# Side-chain replacements in a minibinder against an Abiotrophia FeS cluster biogenesis protein

A surface that mixes methionines and other nonpolar side chains with aspartates, a histidine and exposed backbone poses a chemical problem: a binder must cover the greasy parts without stranding polar groups away from water. The target here, an FeS cluster biogenesis domain-containing protein from Abiotrophia, offers such a surface to a helical minibinder of 63 residues.

Target sequence, possibly one domain of the protein: MNFEFTNQAIDFIQQALSQADSKSYRILMDYVDGNSPYNEDPVGCHCNVMGKYRLLLVADNDPEVPFKLYSSKFETNFQPVYLNPLYDMMFDHQHKIGFDPAYPALTLSSDAGQITPKLPLIVALPNS

Starting binder: GLDDIEARNRRVFETQVAIFRRRIRKNPGDQEKRAMAAYYERIFARAFAAFLREMDRLIALQQ

All structures, and all judgments of whether binding rises, falls or holds, are computed rather than measured. Each mutant is built on the baseline, the best design so far, and compared with it.

## Thr15Tyr

With Thr15Tyr, the binder is predicted to lose affinity. Thr15, in its first helix, lies against target residues Ala112 through Ile115 and hydrogen-bonds to the backbone of Gln114. The mutant cannot be placed reliably, perhaps because a ring is too large for so close an approach. Threonine stays.

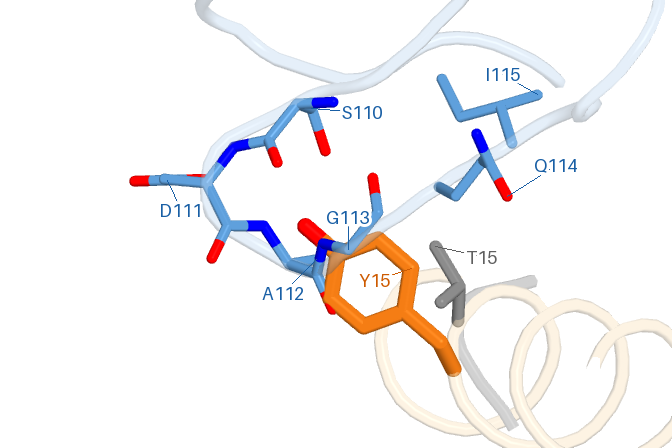
Thr15Tyr overlaid on the baseline pose, with the old side chain gray, the new one orange and target residues Ser110 through Ile115 blue. These views use one predicted model apiece and draw its polar contacts as dashes; the discussion ignores those that don't recur across predictions.

## Arg23Leu

The computed verdict on Arg23Leu is detrimental. Arg23, further along the first helix, hydrogen-bonds to the target backbone at Asp88 and Phe91 and touches target Met89. The leucine mutant has no dependable bound model, so the cause remains open. The baseline is unchanged.

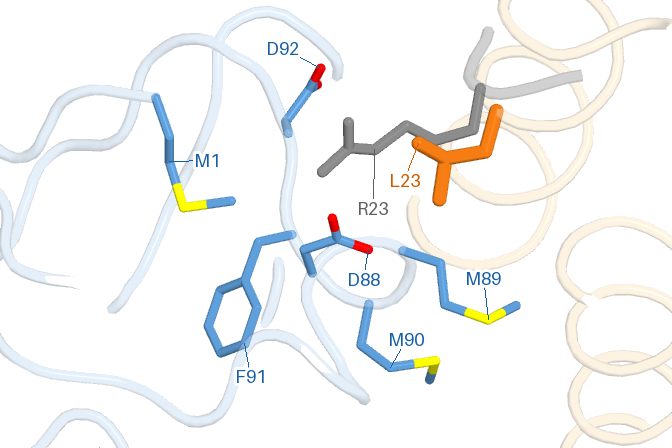
Arg23Leu beside target residues Asp88 through Asp92.

## Lys26Glu

The modelled interface with Lys26Glu is better than the baseline's. Lys26, late in the first helix, has no lasting partner, whereas glutamate rests against target His93 and hydrogen-bonds to it. A carboxylate is a good acceptor for a histidine NH, which may explain the gain. Binder Arg23 also gains a salt bridge to target Asp88, although binder Asn9 loses backbone bonds to target Cys47 and Val49, and binder Val12 leaves target Pro117. Glu26 is carried forward.

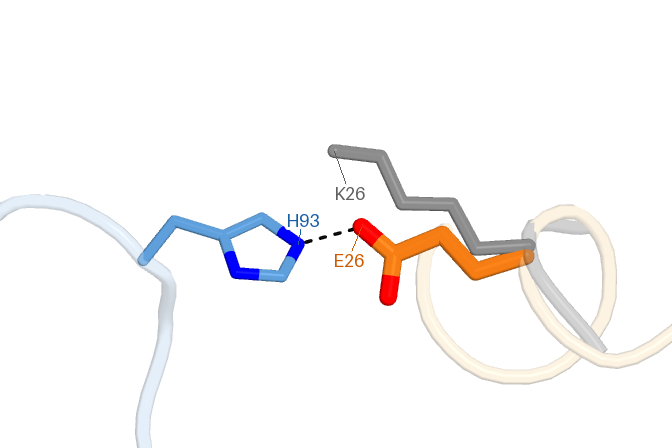
Lys26Glu beside target His93.

## Arg23Val

Arg23Val seems to help predicted binding. Valine keeps the contact with target Met89 but gives up arginine's backbone bonds and salt bridge. Other binder residues take over: Arg22 hydrogen-bonds to the target's Phe91 backbone and His93, and Lys33 pairs with target Asp88. Binder Arg8 meanwhile loses its bond to target Tyr103.

Since leucine fares worse, albeit before Glu26 is present, valine's compact shape may matter more than hydrophobicity alone. Val23 joins the baseline.

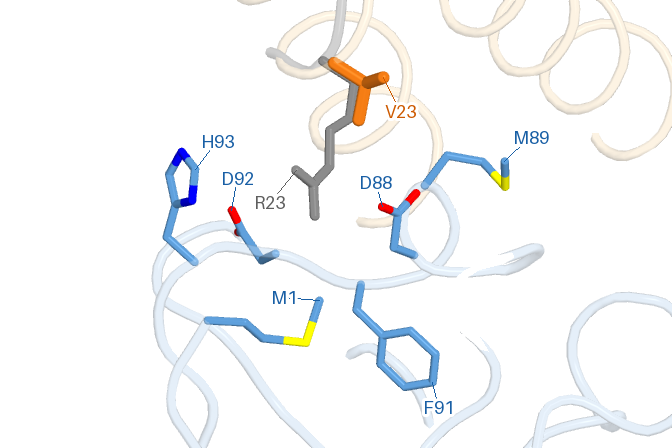
Arg23Val with target Asp88, Met89, Phe91 and His93.

## Arg8Trp and Ala47Ile

After Arg8Trp and Ala47Ile together, a loss in affinity is expected. Arg8, early in the first helix, only grazes target Tyr103 and Pro117; tryptophan lies against both and hydrogen-bonds to target Gln114. In the second helix, Ala47 skims target Cys47 and Val49, while isoleucine reaches target Met50. These added contacts do not explain the loss, and neither replacement can be blamed alone. Both are dropped.

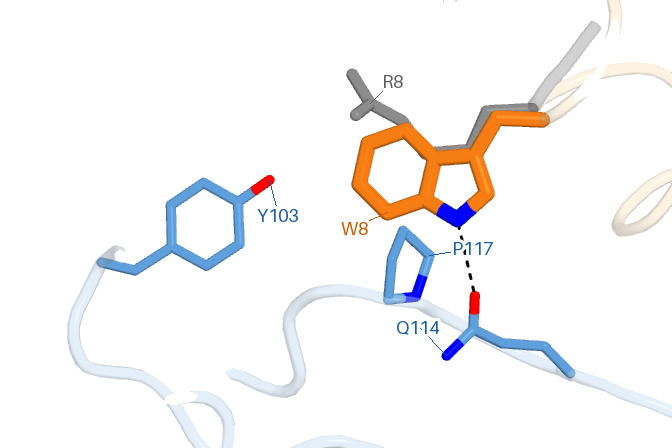
Arg8Trp among target Tyr103, Gln114 and Pro117.

## Arg22Tyr

Arg22Tyr is computed to be strongly detrimental. From the first helix, Arg22 engages a target loop through a salt bridge to Asp92 and hydrogen bonds to His93 and the Phe91 backbone. No trustworthy pose emerges for the mutant. Neutral, rigid tyrosine presumably cannot stand in for a charged group that donates hydrogen bonds in several directions. Arginine stays.

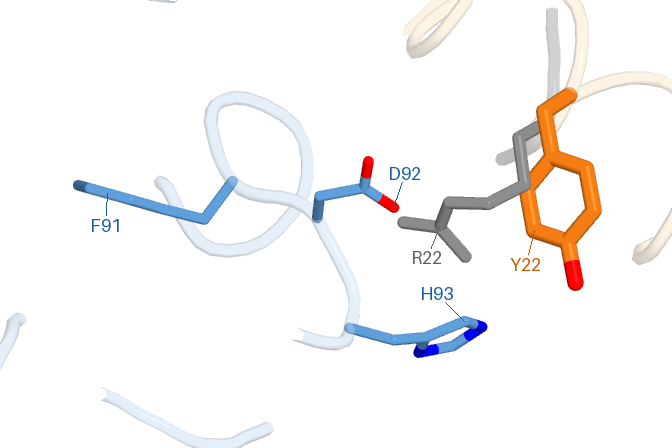
Arg22Tyr overlaid on the baseline pose near target Phe91, Asp92 and His93.

## Phe20Leu

The predicted interface with Phe20Leu is worse than the baseline's. Phe20, in the first helix, rests on target Met90, while leucine meets target Met89 instead. Some contacts form elsewhere, but binder Gln16 loses a bond to the target's Met90 backbone and binder Tyr40 leaves target Met89. Aromatic rings pair well with methionine sulfur, which may be what leucine lacks. Phenylalanine stays.

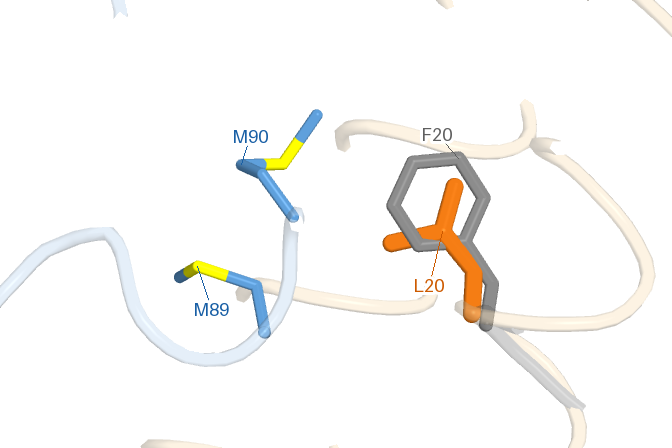
Phe20Leu beside target Met89 and Met90.

## Arg8Gln

Arg8Gln appears to help binding in the model. Where arginine brushes target Tyr103 and Pro117, glutamine settles against the proline. A shorter, neutral side chain may fit this spot more easily, though the contact change is modest. Gln8 is carried forward.

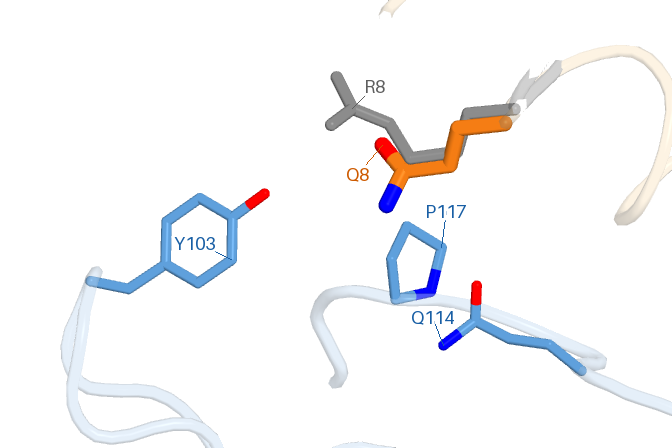
Arg8Gln with target Tyr103, Gln114 and Pro117.

## Ile19Leu

After Ile19Leu, predicted affinity falls sharply. Ile19, in the first helix, contacts target Asp92 and Ile115; leucine keeps both and adds target Phe91. The contacts do not account for the loss, though isoleucine's branch near the backbone may supply a shape that its isomer cannot. Isoleucine stays.

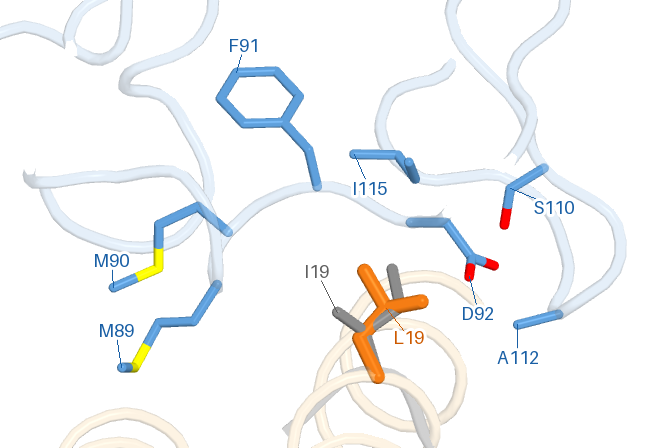
Ile19Leu among target Phe91, Asp92 and Ile115.

## Gln8Trp

The calculation judges Gln8Trp detrimental. Both side chains touch target Pro117, but binder Val12 loses contact with target Met50 in the mutant. The bulky ring may disturb how the helix sits, which would also fit the earlier mutant containing Trp8. Glutamine stays.

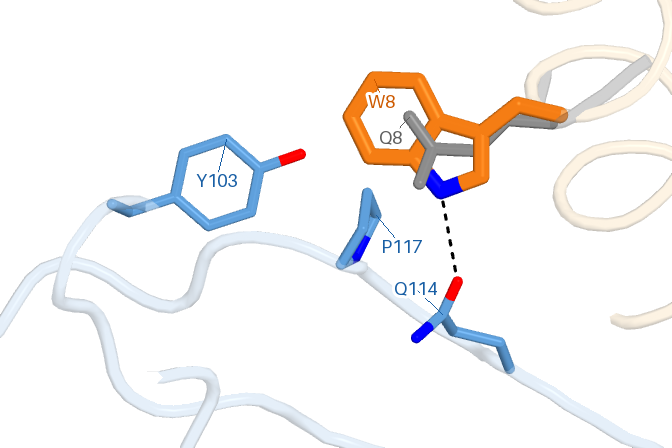
Gln8Trp near target Tyr103, Gln114 and Pro117.

## Arg11Gly and Gln16His

With Arg11Gly and Gln16His, both in the first helix, the computed interface improves on the baseline. Position 11 hardly reaches target Gln114 before or after. Histidine preserves glutamine's hydrogen bond to target Tyr53 and adds packing against that residue and target Ile115, while binder Ile19 gains target Phe91. A small polar ring plausibly suits this mixed environment, but no mutant separates the two replacements. Both enter the baseline.

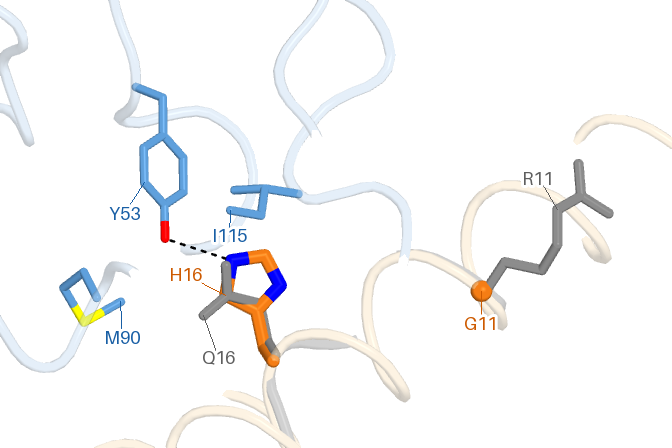
Gln16His, made together with Arg11Gly, near target Tyr53, Met90 and Ile115.

## His16Tyr

His16Tyr seems to hurt predicted binding badly. Tyrosine touches target Met50, Tyr53 and Ile115, but its hydrogen bond goes to the Ile115 backbone instead of Tyr53. Binder Ile19 also loses target Phe91. The longer ring may displace a better arrangement, so histidine stays.

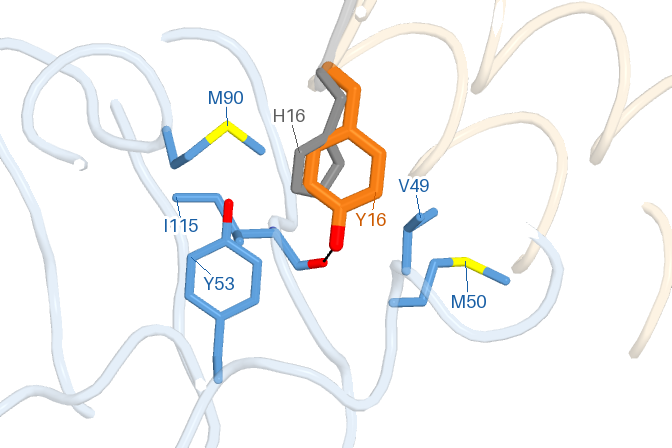
His16Tyr among target Met50, Tyr53 and Ile115.

## Ala47Tyr

With Ala47Tyr, expected affinity is about level with the baseline. Alanine scarcely meets the target, whereas tyrosine spreads across target Cys47 through Met50 and hydrogen-bonds to Asn48. Target Met50 also gains binder Asn9 as a neighbour and loses binder Phe13. The broader contact brings no clear benefit, and alanine stays.

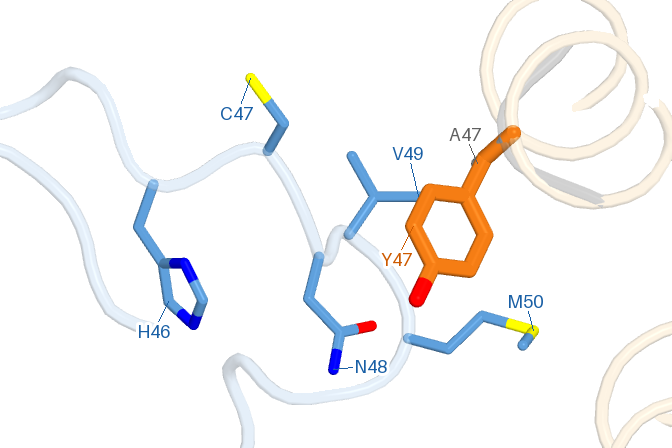
Ala47Tyr beside target residues His46 through Met50.

## Val12Leu and Ile19His

The predicted effect of Val12Leu with Ile19His is severely detrimental. In the first helix, Leu12 keeps valine's contact with target Met50 and adds target Gln114 and Pro117. His19 retains target Asp92 but loses Phe91 and Ile115. Binder Gln8 and Thr15 also part from target Pro117 and Ile115, respectively. Poorer nonpolar fit at position 19 is a plausible cause, but Leu12 may contribute. Neither is kept.

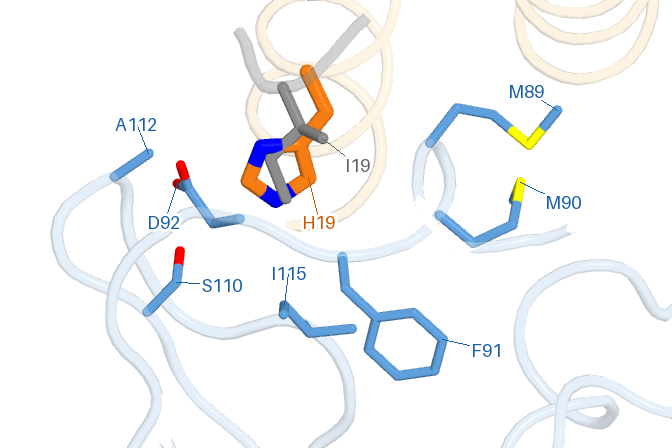
Ile19His with target Phe91, Asp92 and Ile115.

## Thr15Met

The modelled interface with Thr15Met is far worse than the baseline's. Threonine fits against target Ala112 through Ile115, with its bond to the Gln114 backbone, while the mutant finds no convincing placement. As with tyrosine, the likely difficulty is a large side chain where the helix runs close to the target strand. Threonine stays.

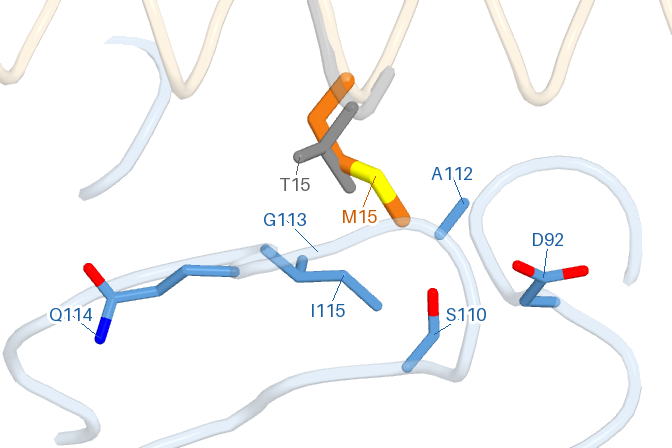
Thr15Met beside target residues Ala112 through Ile115.

## Phe20Leu on the baseline containing His16

In this setting, Phe20Leu again seems to hurt computed binding. Phenylalanine's contact with target Met90 gives way to a glancing approach to Met89 and Met90. Binder Val12 gains target Gln114 and binder His16 bonds to the target's Ile115 backbone, apparently without compensating. The same result in two settings supports a role for the ring, which is retained.

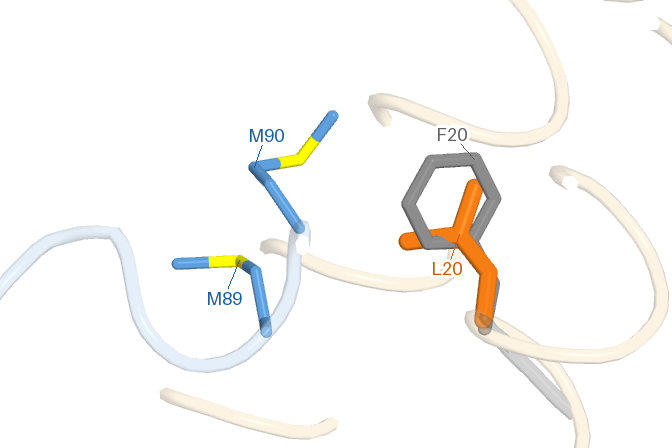
Phe20Leu near target Met89 and Met90.

## Ala47Thr

After Ala47Thr, the binder is predicted to roughly match the baseline in affinity. Threonine turns alanine's marginal approach to target Val49 into a direct contact. As with tyrosine, filling this space seems to matter little, and alanine stays.

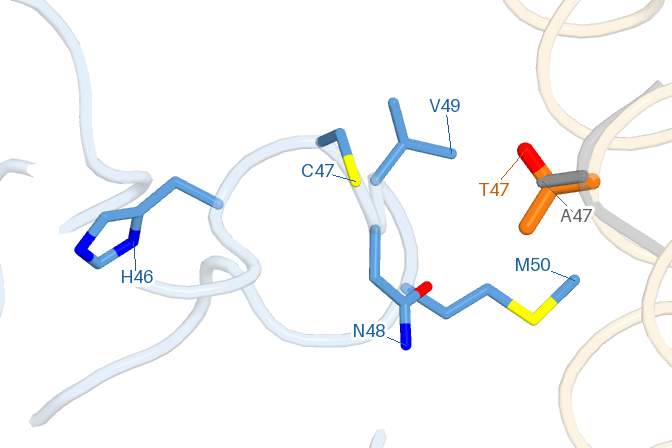
Ala47Thr beside target residues His46 through Met50.

## The resulting design

The best design overall carries Arg8Gln, Arg11Gly, Gln16His, Arg23Val and Lys26Glu. It is predicted to bind far better than the start, and its interface is modelled with confidence.

Final binder: GLDDIEAQNRGVFETHVAIFRRVIRENPGDQEKRAMAAYYERIFARAFAAFLREMDRLIALQQ

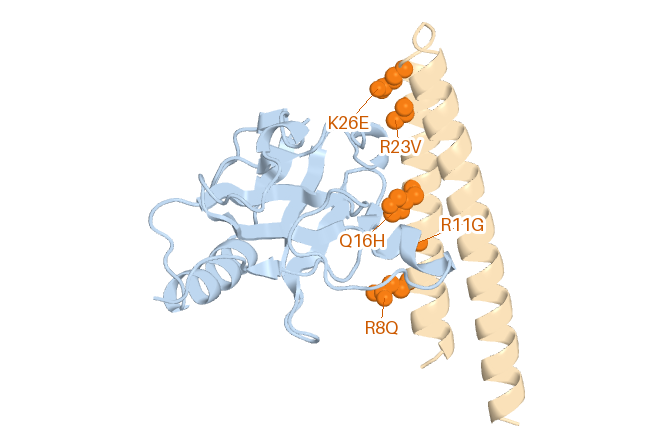
The whole final complex, with the target pale blue, the binder pale orange and side chains that differ from the start as orange spheres.

## What this target wants from a binder

The predictions favor a first helix with closely fitted side chains: small, polar Thr15 against the target strand around Gln114, His16 bonded to target Tyr53, β-branched Ile19 against target Phe91 and Ile115, and aromatic Phe20 on target Met90. At the target's Asp92 and His93, they favor positively charged Arg22, with Glu26 as a further partner for the histidine. Compact Val23 suits target Met89, and neutral Gln8 suits target Pro117.

In the modelled second helix, binder Tyr40, Ile43 and Phe44 cover the nonpolar patch formed by target Val49, Met50, Met89 and Met90, and binder Lys33 pairs with target Asp88, although no mutant tests these positions. Binder position 47 accepts alanine, threonine or tyrosine about equally.

The predictions disfavor large side chains at binder position 15, tryptophan at 8, tyrosine at 16 or 22, and leucine at 19, 20 or 23. Extra contact alone is a poor guide on this surface, where shape and well-placed polar partners appear to count for more.